Scientist: The binder covers a β-sheet surface of a DUF3168 domain-containing protein from Clostridium, where aromatic and charged side chains lie beside a loop bearing a tryptophan and a tyrosine.

The target's sequence is: MDIIELVAESLEPLNLDVIYGWYDKNLNDTHITYLEFDNSEGEFANDEATTEEHYITVDLWTKDSSEVTILKKEIKRLLKLGGFFYQDGADQTEPQTDGSILFHITTRWLYEENL

The starting design, a helical minibinder of 94 residues, is: SEEALRLAELKLKFFRSILEKVAEGEKRGEPFSQADLDEILAADPRMRRHLPGFIRLVEGFIDPVAEDPVTRREFVDKLQWAARDFERMVARLA

A model of the two together, with the target as the first chain:
Amino acid sequence: MDIIELVAESLEPLNLDVIYGWYDKNLNDTHITYLEFDNSEGEFANDEATTEEHYITVDLWTKDSSEVTILKKEIKRLLKLGGFFYQDGADQTEPQTDGSILFHITTRWLYEENL
Amino acid sequence: SEEALRLAELKLKFFRSILEKVAEGEKRGEPFSQADLDEILAADPRMRRHLPGFIRLVEGFIDPVAEDPVTRREFVDKLQWAARDFERMVARLA
């Protein structure tokens, strides 16, 4: 299972830049970054793992306040359709030196892969 | 199982150690660095043996954290969430 690919495929309908990694100040204002935060391969119940739990953060970065609620809802809908379980989230603002506001919406997800 | 508990405790220790280094660096205006990570890993050799994935994740942040304050805040937020998650896991397994 390629979880990195699955996140990108799930979010494709948004038609946004979706990048494995962290905030990229050089992209346009609206983009999505994601990271597999815990690669819990070897949940060590025995010498053999029976599942692999993938903990993913998916972050929306935008300076367009009018799209925040809609894009957050669409991200959540698309990832749920992709089989991800919503865990938690946070909405933050990052004031920029030019006076603009960068909106940072973090969502956290679990995907359970049967091995 | 006790193996799962010990691993969860080691993960928690790793993220807490990084958060402590971040907090100390903030007092001096210094972003988290490879030297900070190396110091953490030297203090507990179990981390290299058992946490290579987390080490690679943290190493990926080092240059962005040095260059960009937004990424520094992102890093801290993700470390805090990880620590909270492993605190819960330790409590569940104990």

Colleague: The structures and outcomes are all computed predictions, with no experimental test behind them. Each design is compared with the incumbent, the best so far, and every swap is in the binder.

Scientist: Assume L7F and D68I are introduced. Is binding predicted to drop?

Colleague: Yes, it's predicted to drop sharply. L7 in helix 1 has no steady target contact, while D68 in a loop rests against the target's Y23. The variant can't be placed reliably, so contacts don't tell us which swap is responsible. The start remains the incumbent.

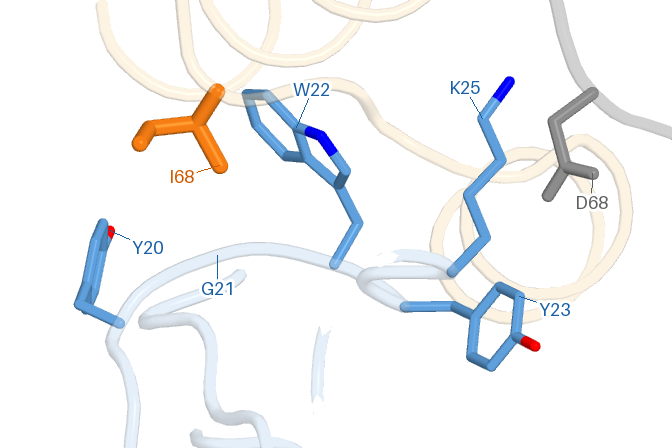
D68I laid onto the earlier pose near target W22, Y23 and K25, with the old side chain gray, the new one orange and target residues blue. The close-ups each come from a single predicted structure, whose polar contacts are dashed; the text follows the consensus of the predictions, so the two can differ.

Scientist: Does the design with F54Q and D85V lose or gain affinity?

Colleague: It gains a great deal of predicted affinity and becomes the incumbent. In helix 4, F54 lies against the target's F37 and D38, whereas Q54 hydrogen-bonds to D38. In helix 5, D85 forms a salt bridge with the target's R108, whereas V85 packs against its Y55. A polar group beside an acid and a nonpolar one beside a ring both seem suitable, but their contributions can't be separated.

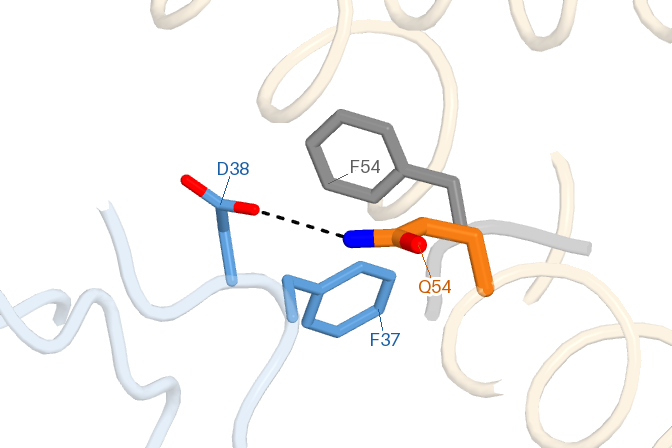
F54Q with target F37 and D38.

Scientist: If a design with T71A and F86M were built, would it beat the incumbent?

Colleague: Most likely, yes: predicted binding improves, and both helix 5 swaps carry forward. T71 grazes the target's W22 and Y23, and A71 only Y23. M86 keeps the contact F86 has with the target's D38. Elsewhere, the backbone of binder L57 gains a hydrogen bond to W22, while Q54 loses its bond to D38. Smaller or more flexible side chains may let the helices settle differently.

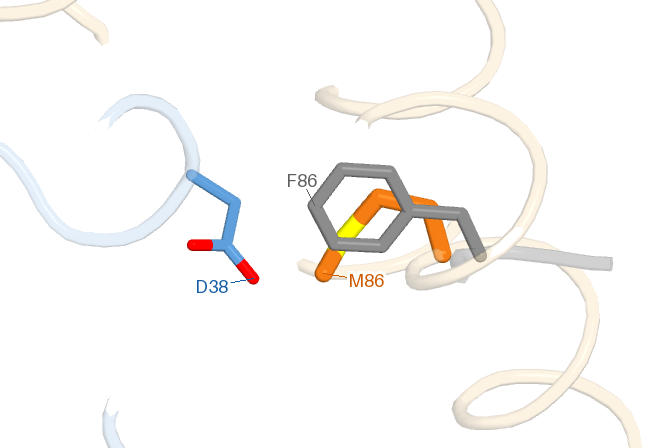
F86M beside target D38.

Scientist: Does A4L impair binding?

Colleague: Yes, predicted binding is impaired, so alanine stays. A4 in helix 1 only brushes the target's N46, while leucine reaches its E41 and F44. Covering an acid with a nonpolar group may carry a cost, but the added contacts don't clearly explain the loss.

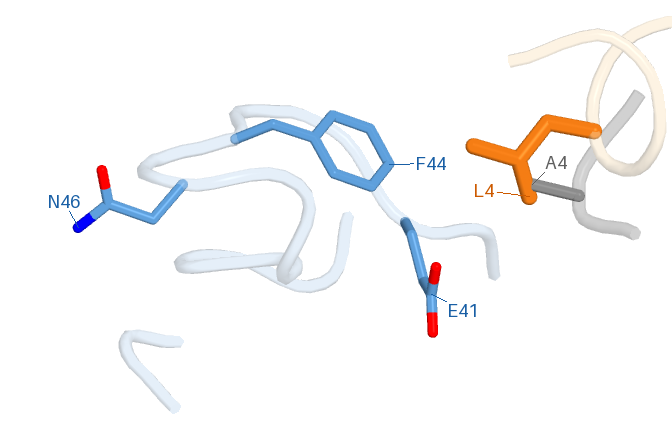
A4L with target E41, F44 and N46.

Scientist: I need a binder at least as good as the incumbent. Does K11H clear that bar?

Colleague: No, it's predicted to fall far short. K11 in helix 1 hydrogen-bonds to the backbone of the target's D38 and forms a salt bridge with its E43. The variant has no dependable pose. Histidine is shorter and mostly uncharged, so it probably can't replace lysine at this acidic patch.

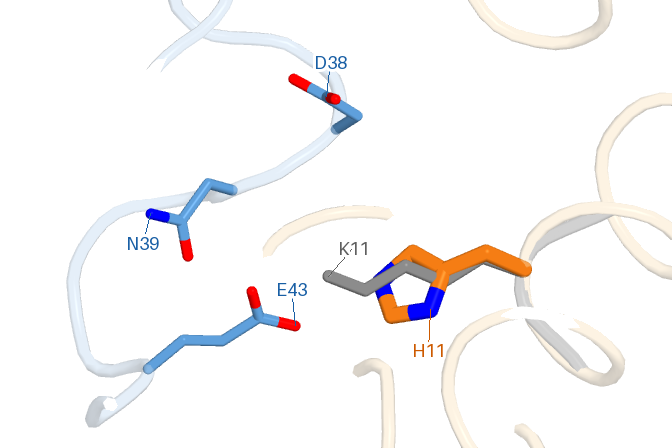
K11H laid onto the earlier pose, with target D38, N39 and E43.

Scientist: Suppose W81D is introduced. Is binding predicted to drop?

Colleague: Yes, a steep drop is predicted. W81 in helix 5 spreads across the target's Y55, I56, T57 and R108. Aspartate keeps only R108, with which it forms a salt bridge. That charge pair seems a poor substitute for a broad ring covering the sheet.

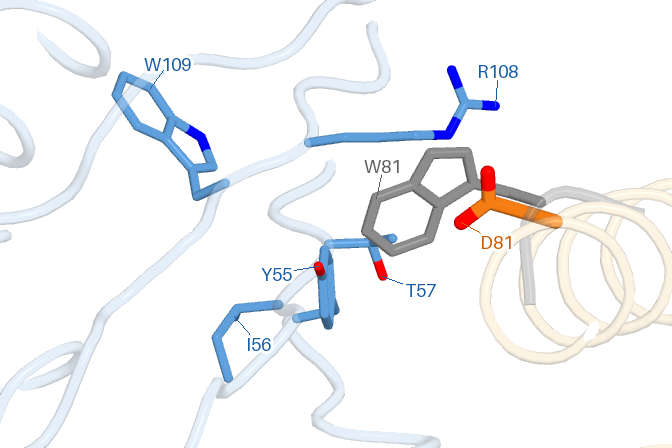
W81D with target Y55, I56, T57 and R108.

Scientist: With F75W and R92N, is affinity lost or gained?

Colleague: The prediction is a large loss. Both sit in helix 5. Position 75 touches the target's W22 with either ring, but N92 gives up the salt bridge to the target's E53, and binder L57 loses its backbone hydrogen bond to W22. The missing charge pair, crowding by the larger ring, or both could be responsible.

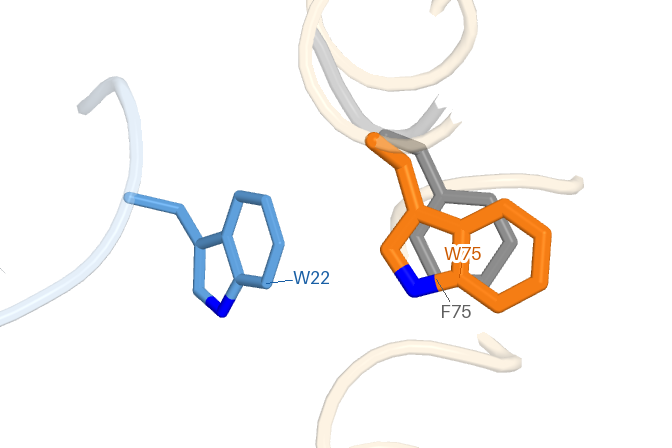
F75W beside target W22.

Scientist: Would a design with L57H and K78R beat the incumbent?

Colleague: Probably not; it's predicted to fall far short. L57 in helix 4 lies against the target's L35 and F37. K78 in helix 5 touches the target's W22 and T57 and pairs with its D59. No trustworthy pose emerges for the variant. Histidine may be too polar for that nonpolar patch, or arginine may fit poorly despite keeping the charge.

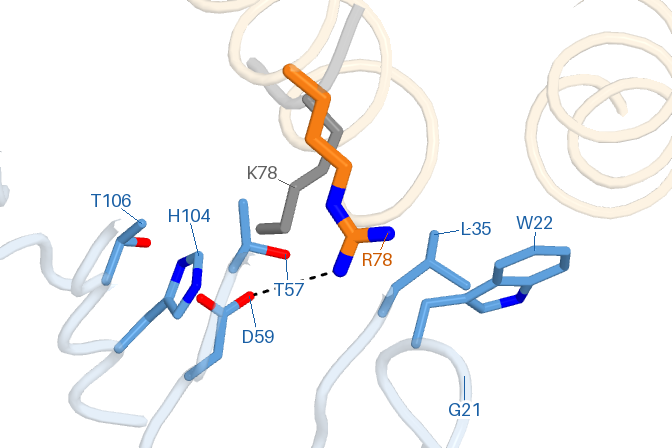
K78R with target W22, L35, T57 and D59.

Scientist: Does D77K impair binding?

Colleague: No, predicted binding is about the same, and the incumbent stays. D77 in helix 5 hydrogen-bonds to the target's Q92. Lysine keeps that bond, adds others to the target's T106 and A90 backbone, and touches its H104. The extra contacts bring no clear benefit, perhaps because pinning down a flexible, charged side chain has its own cost.

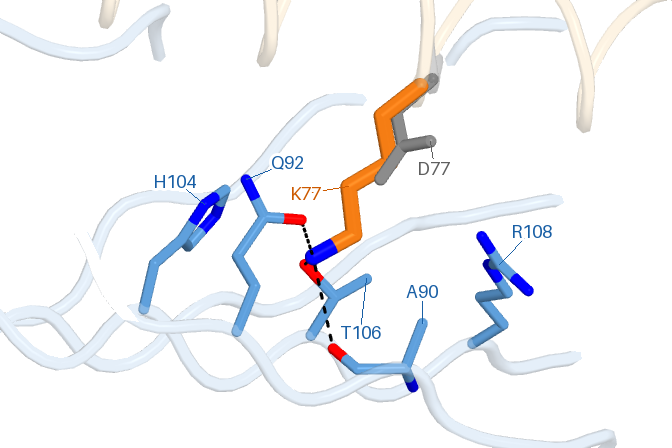
D77K with target A90, Q92, H104 and T106.

Scientist: Is a design with E3R and V85E at least as good as the incumbent?

Colleague: No, it's predicted to fall short. Position 3 in helix 1 makes no lasting target contact either way. E85 rests on the target's Y55 just as valine does, but puts a charge against the ring. That suggests a nonpolar side chain suits position 85, although E3R may contribute.

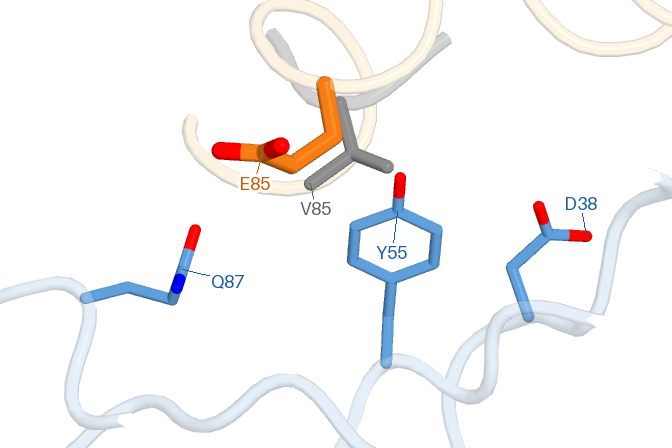
V85E with target D38, Y55 and Q87.

Scientist: Assume E74R and L79I go in together. Is binding predicted to drop?

Colleague: Yes, it's predicted to drop heavily. In helix 5, E74 lies against the target's W22, Y23 and W61, close to the like-charged D59. Arginine keeps those aromatic contacts and forms a salt bridge with D59, which looks favorable. However, I79 loses the contact L79 has with the target's F37, and binder L57 and F75 lose interactions with W22. Disturbed packing may outweigh the better charge match.

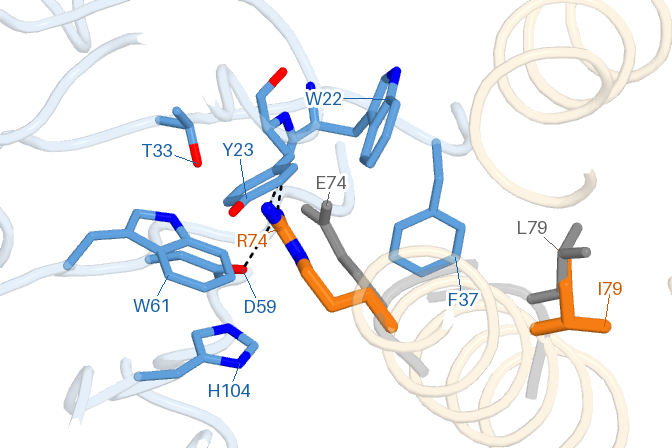
E74R and L79I with target W22, Y23, F37, D59 and W61.

Scientist: Does F61A lose or gain affinity relative to the incumbent?

Colleague: It gains predicted affinity and becomes the incumbent. Position 61 in helix 4 touches the target's W22 with either side chain. With alanine there, binder K78 and W81 also reach the target's F37, and K11 hydrogen-bonds to its S40. Removing the ring may let the rest of the binder sit more snugly.

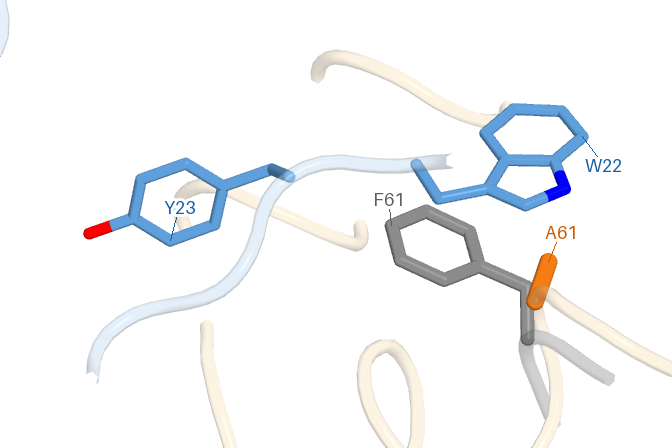
F61A with target W22 and Y23.

Scientist: If V70E and F75Y were built in, would that design beat the incumbent?

Colleague: Probably not; its predicted binding is weaker. V70 in helix 5 nestles against the target's Y23, W61 and E94. Glutamate gains a hydrogen bond to the target's Q96, but loses W61 and brings an acid beside E94. Y75 retains the contact with the target's W22. Position 70 is the more visible suspect, though neither swap appears alone.

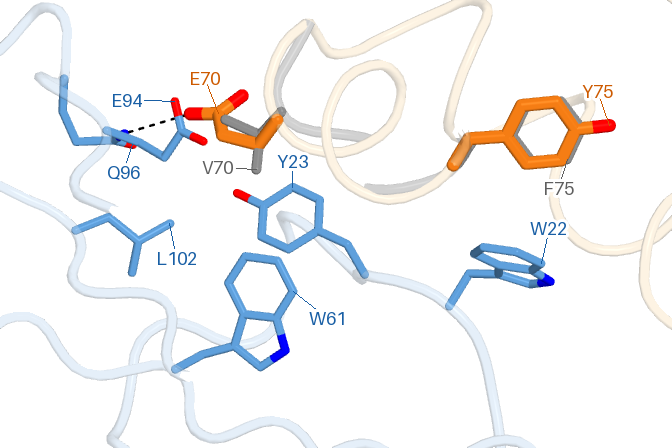
V70E and F75Y with target W22, Y23, W61, E94 and Q96.

Scientist: Do R73N and D77N together impair binding?

Colleague: No, binding is predicted to stay about level, and the incumbent is kept. In helix 5, N73 replaces a salt bridge to the target's E94 with hydrogen bonds to E94 and Q92, while N77 still bonds to Q92. Neutral polar groups appear adequate here.

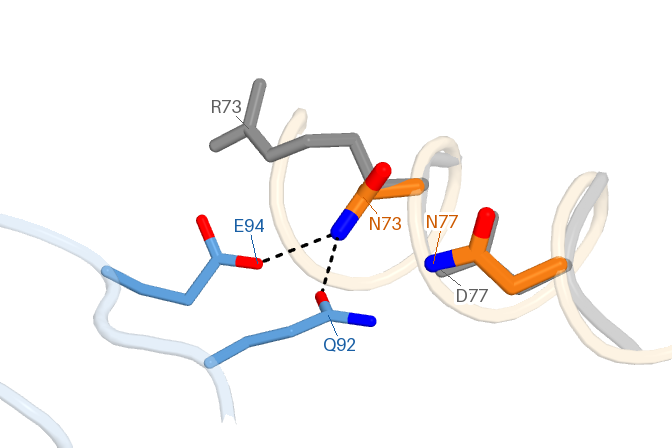
R73N and D77N with target Q92 and E94.

Scientist: With the incumbent as the bar, does a design with E74D and W81Q clear it?

Colleague: No, it's predicted to fall short. The shorter D74 keeps the target's W61 but loses its W22 and Y23, and remains near the negative D59. Q81 touches only the target's R108, giving up F37, Y55, I56 and T57. Given W81D, losing the ring probably matters, though E74D may share the cost.

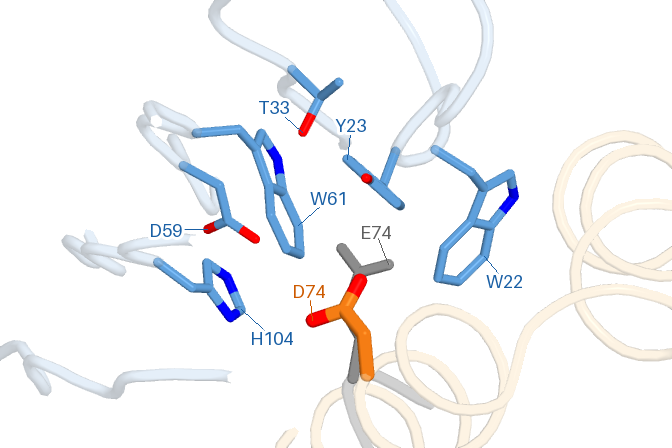
E74D with target W22, Y23, D59 and W61.

Scientist: Suppose A82N and R92H are introduced. Is binding predicted to drop?

Colleague: Yes, a large drop is predicted, and the binder adopts a different pose. In helix 5, A82 sits against the target's F37 and R92 pairs with its E53. Afterward, N82 meets the target's W22, and H92 only skims its D91 and Q92. A larger polar group may not fit against F37, or the lost salt bridge may help hold the original pose.

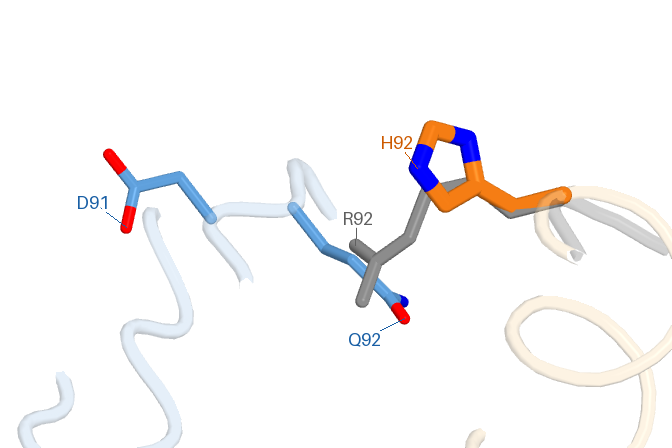
R92H with target D91 and Q92, the old binder laid onto the new pose.

Scientist: Does E74N lose or gain affinity?

Colleague: Neither, to any clear degree, in the prediction, so E74 stays. Asparagine touches the target's W61 and H104, giving up the packing against W22 and Y23 and a hydrogen bond to the Y23 backbone. It also removes the negative charge near the target's D59, so relief from repulsion may offset the lost contacts.

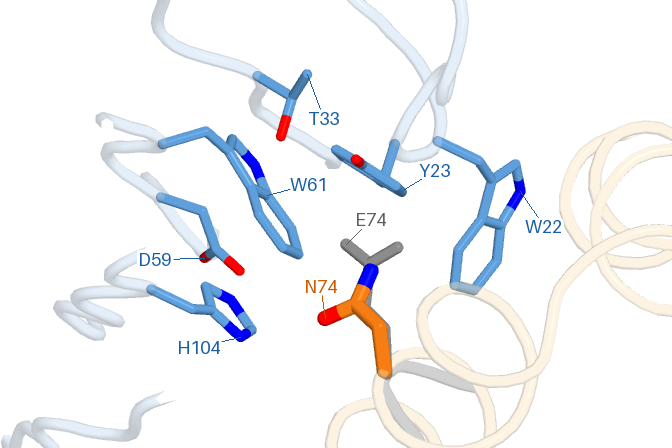
E74N with target W22, Y23, D59, W61 and H104.

Scientist: Which design is best overall?

Colleague: The one carrying F54Q, F61A, T71A, D85V and F86M, which is predicted to bind far better than the start, with a confidently modelled interface.

Its sequence is: SEEALRLAELKLKFFRSILEKVAEGEKRGEPFSQADLDEILAADPRMRRHLPGQIRLVEGAIDPVAEDPVARREFVDKLQWAARVMERMVARLA

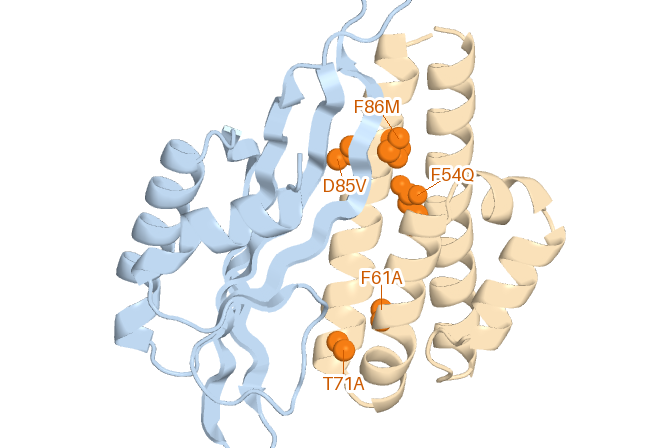
The whole final complex, with the target pale blue, the binder pale orange and side chains that differ from the start as orange spheres.

Scientist: What does this target want from a binder?

Colleague: The predictions favor helix 5 lying across the sheet, supported by helices 1 and 4. Single swaps make the clearest case for a broad aromatic at binder position 81 over the target's Y55 and T57, a long positive side chain at 11 by its D38, and small residues at 61, beside its W22, and at 4.

Paired swaps give less certain support for nonpolar binder residues against the target's rings: L57, L79 and A82 at F37, V70 at Y23 and W61, F75 at W22, and V85 at Y55. They also favor keeping K78 and R92 opposite the target's D59 and E53, along with Q54, A71 and M86. Binder positions 73 and 77 tolerate the other polar residues tried, and 74 tolerates asparagine.

The predictions argue against replacing W81 with a small polar residue, putting histidine at 11, or adding bulk at 4 or 61, and more tentatively against acids at 70 and 85. They give no reason to trade broad packing on this surface for an extra salt bridge or hydrogen bond.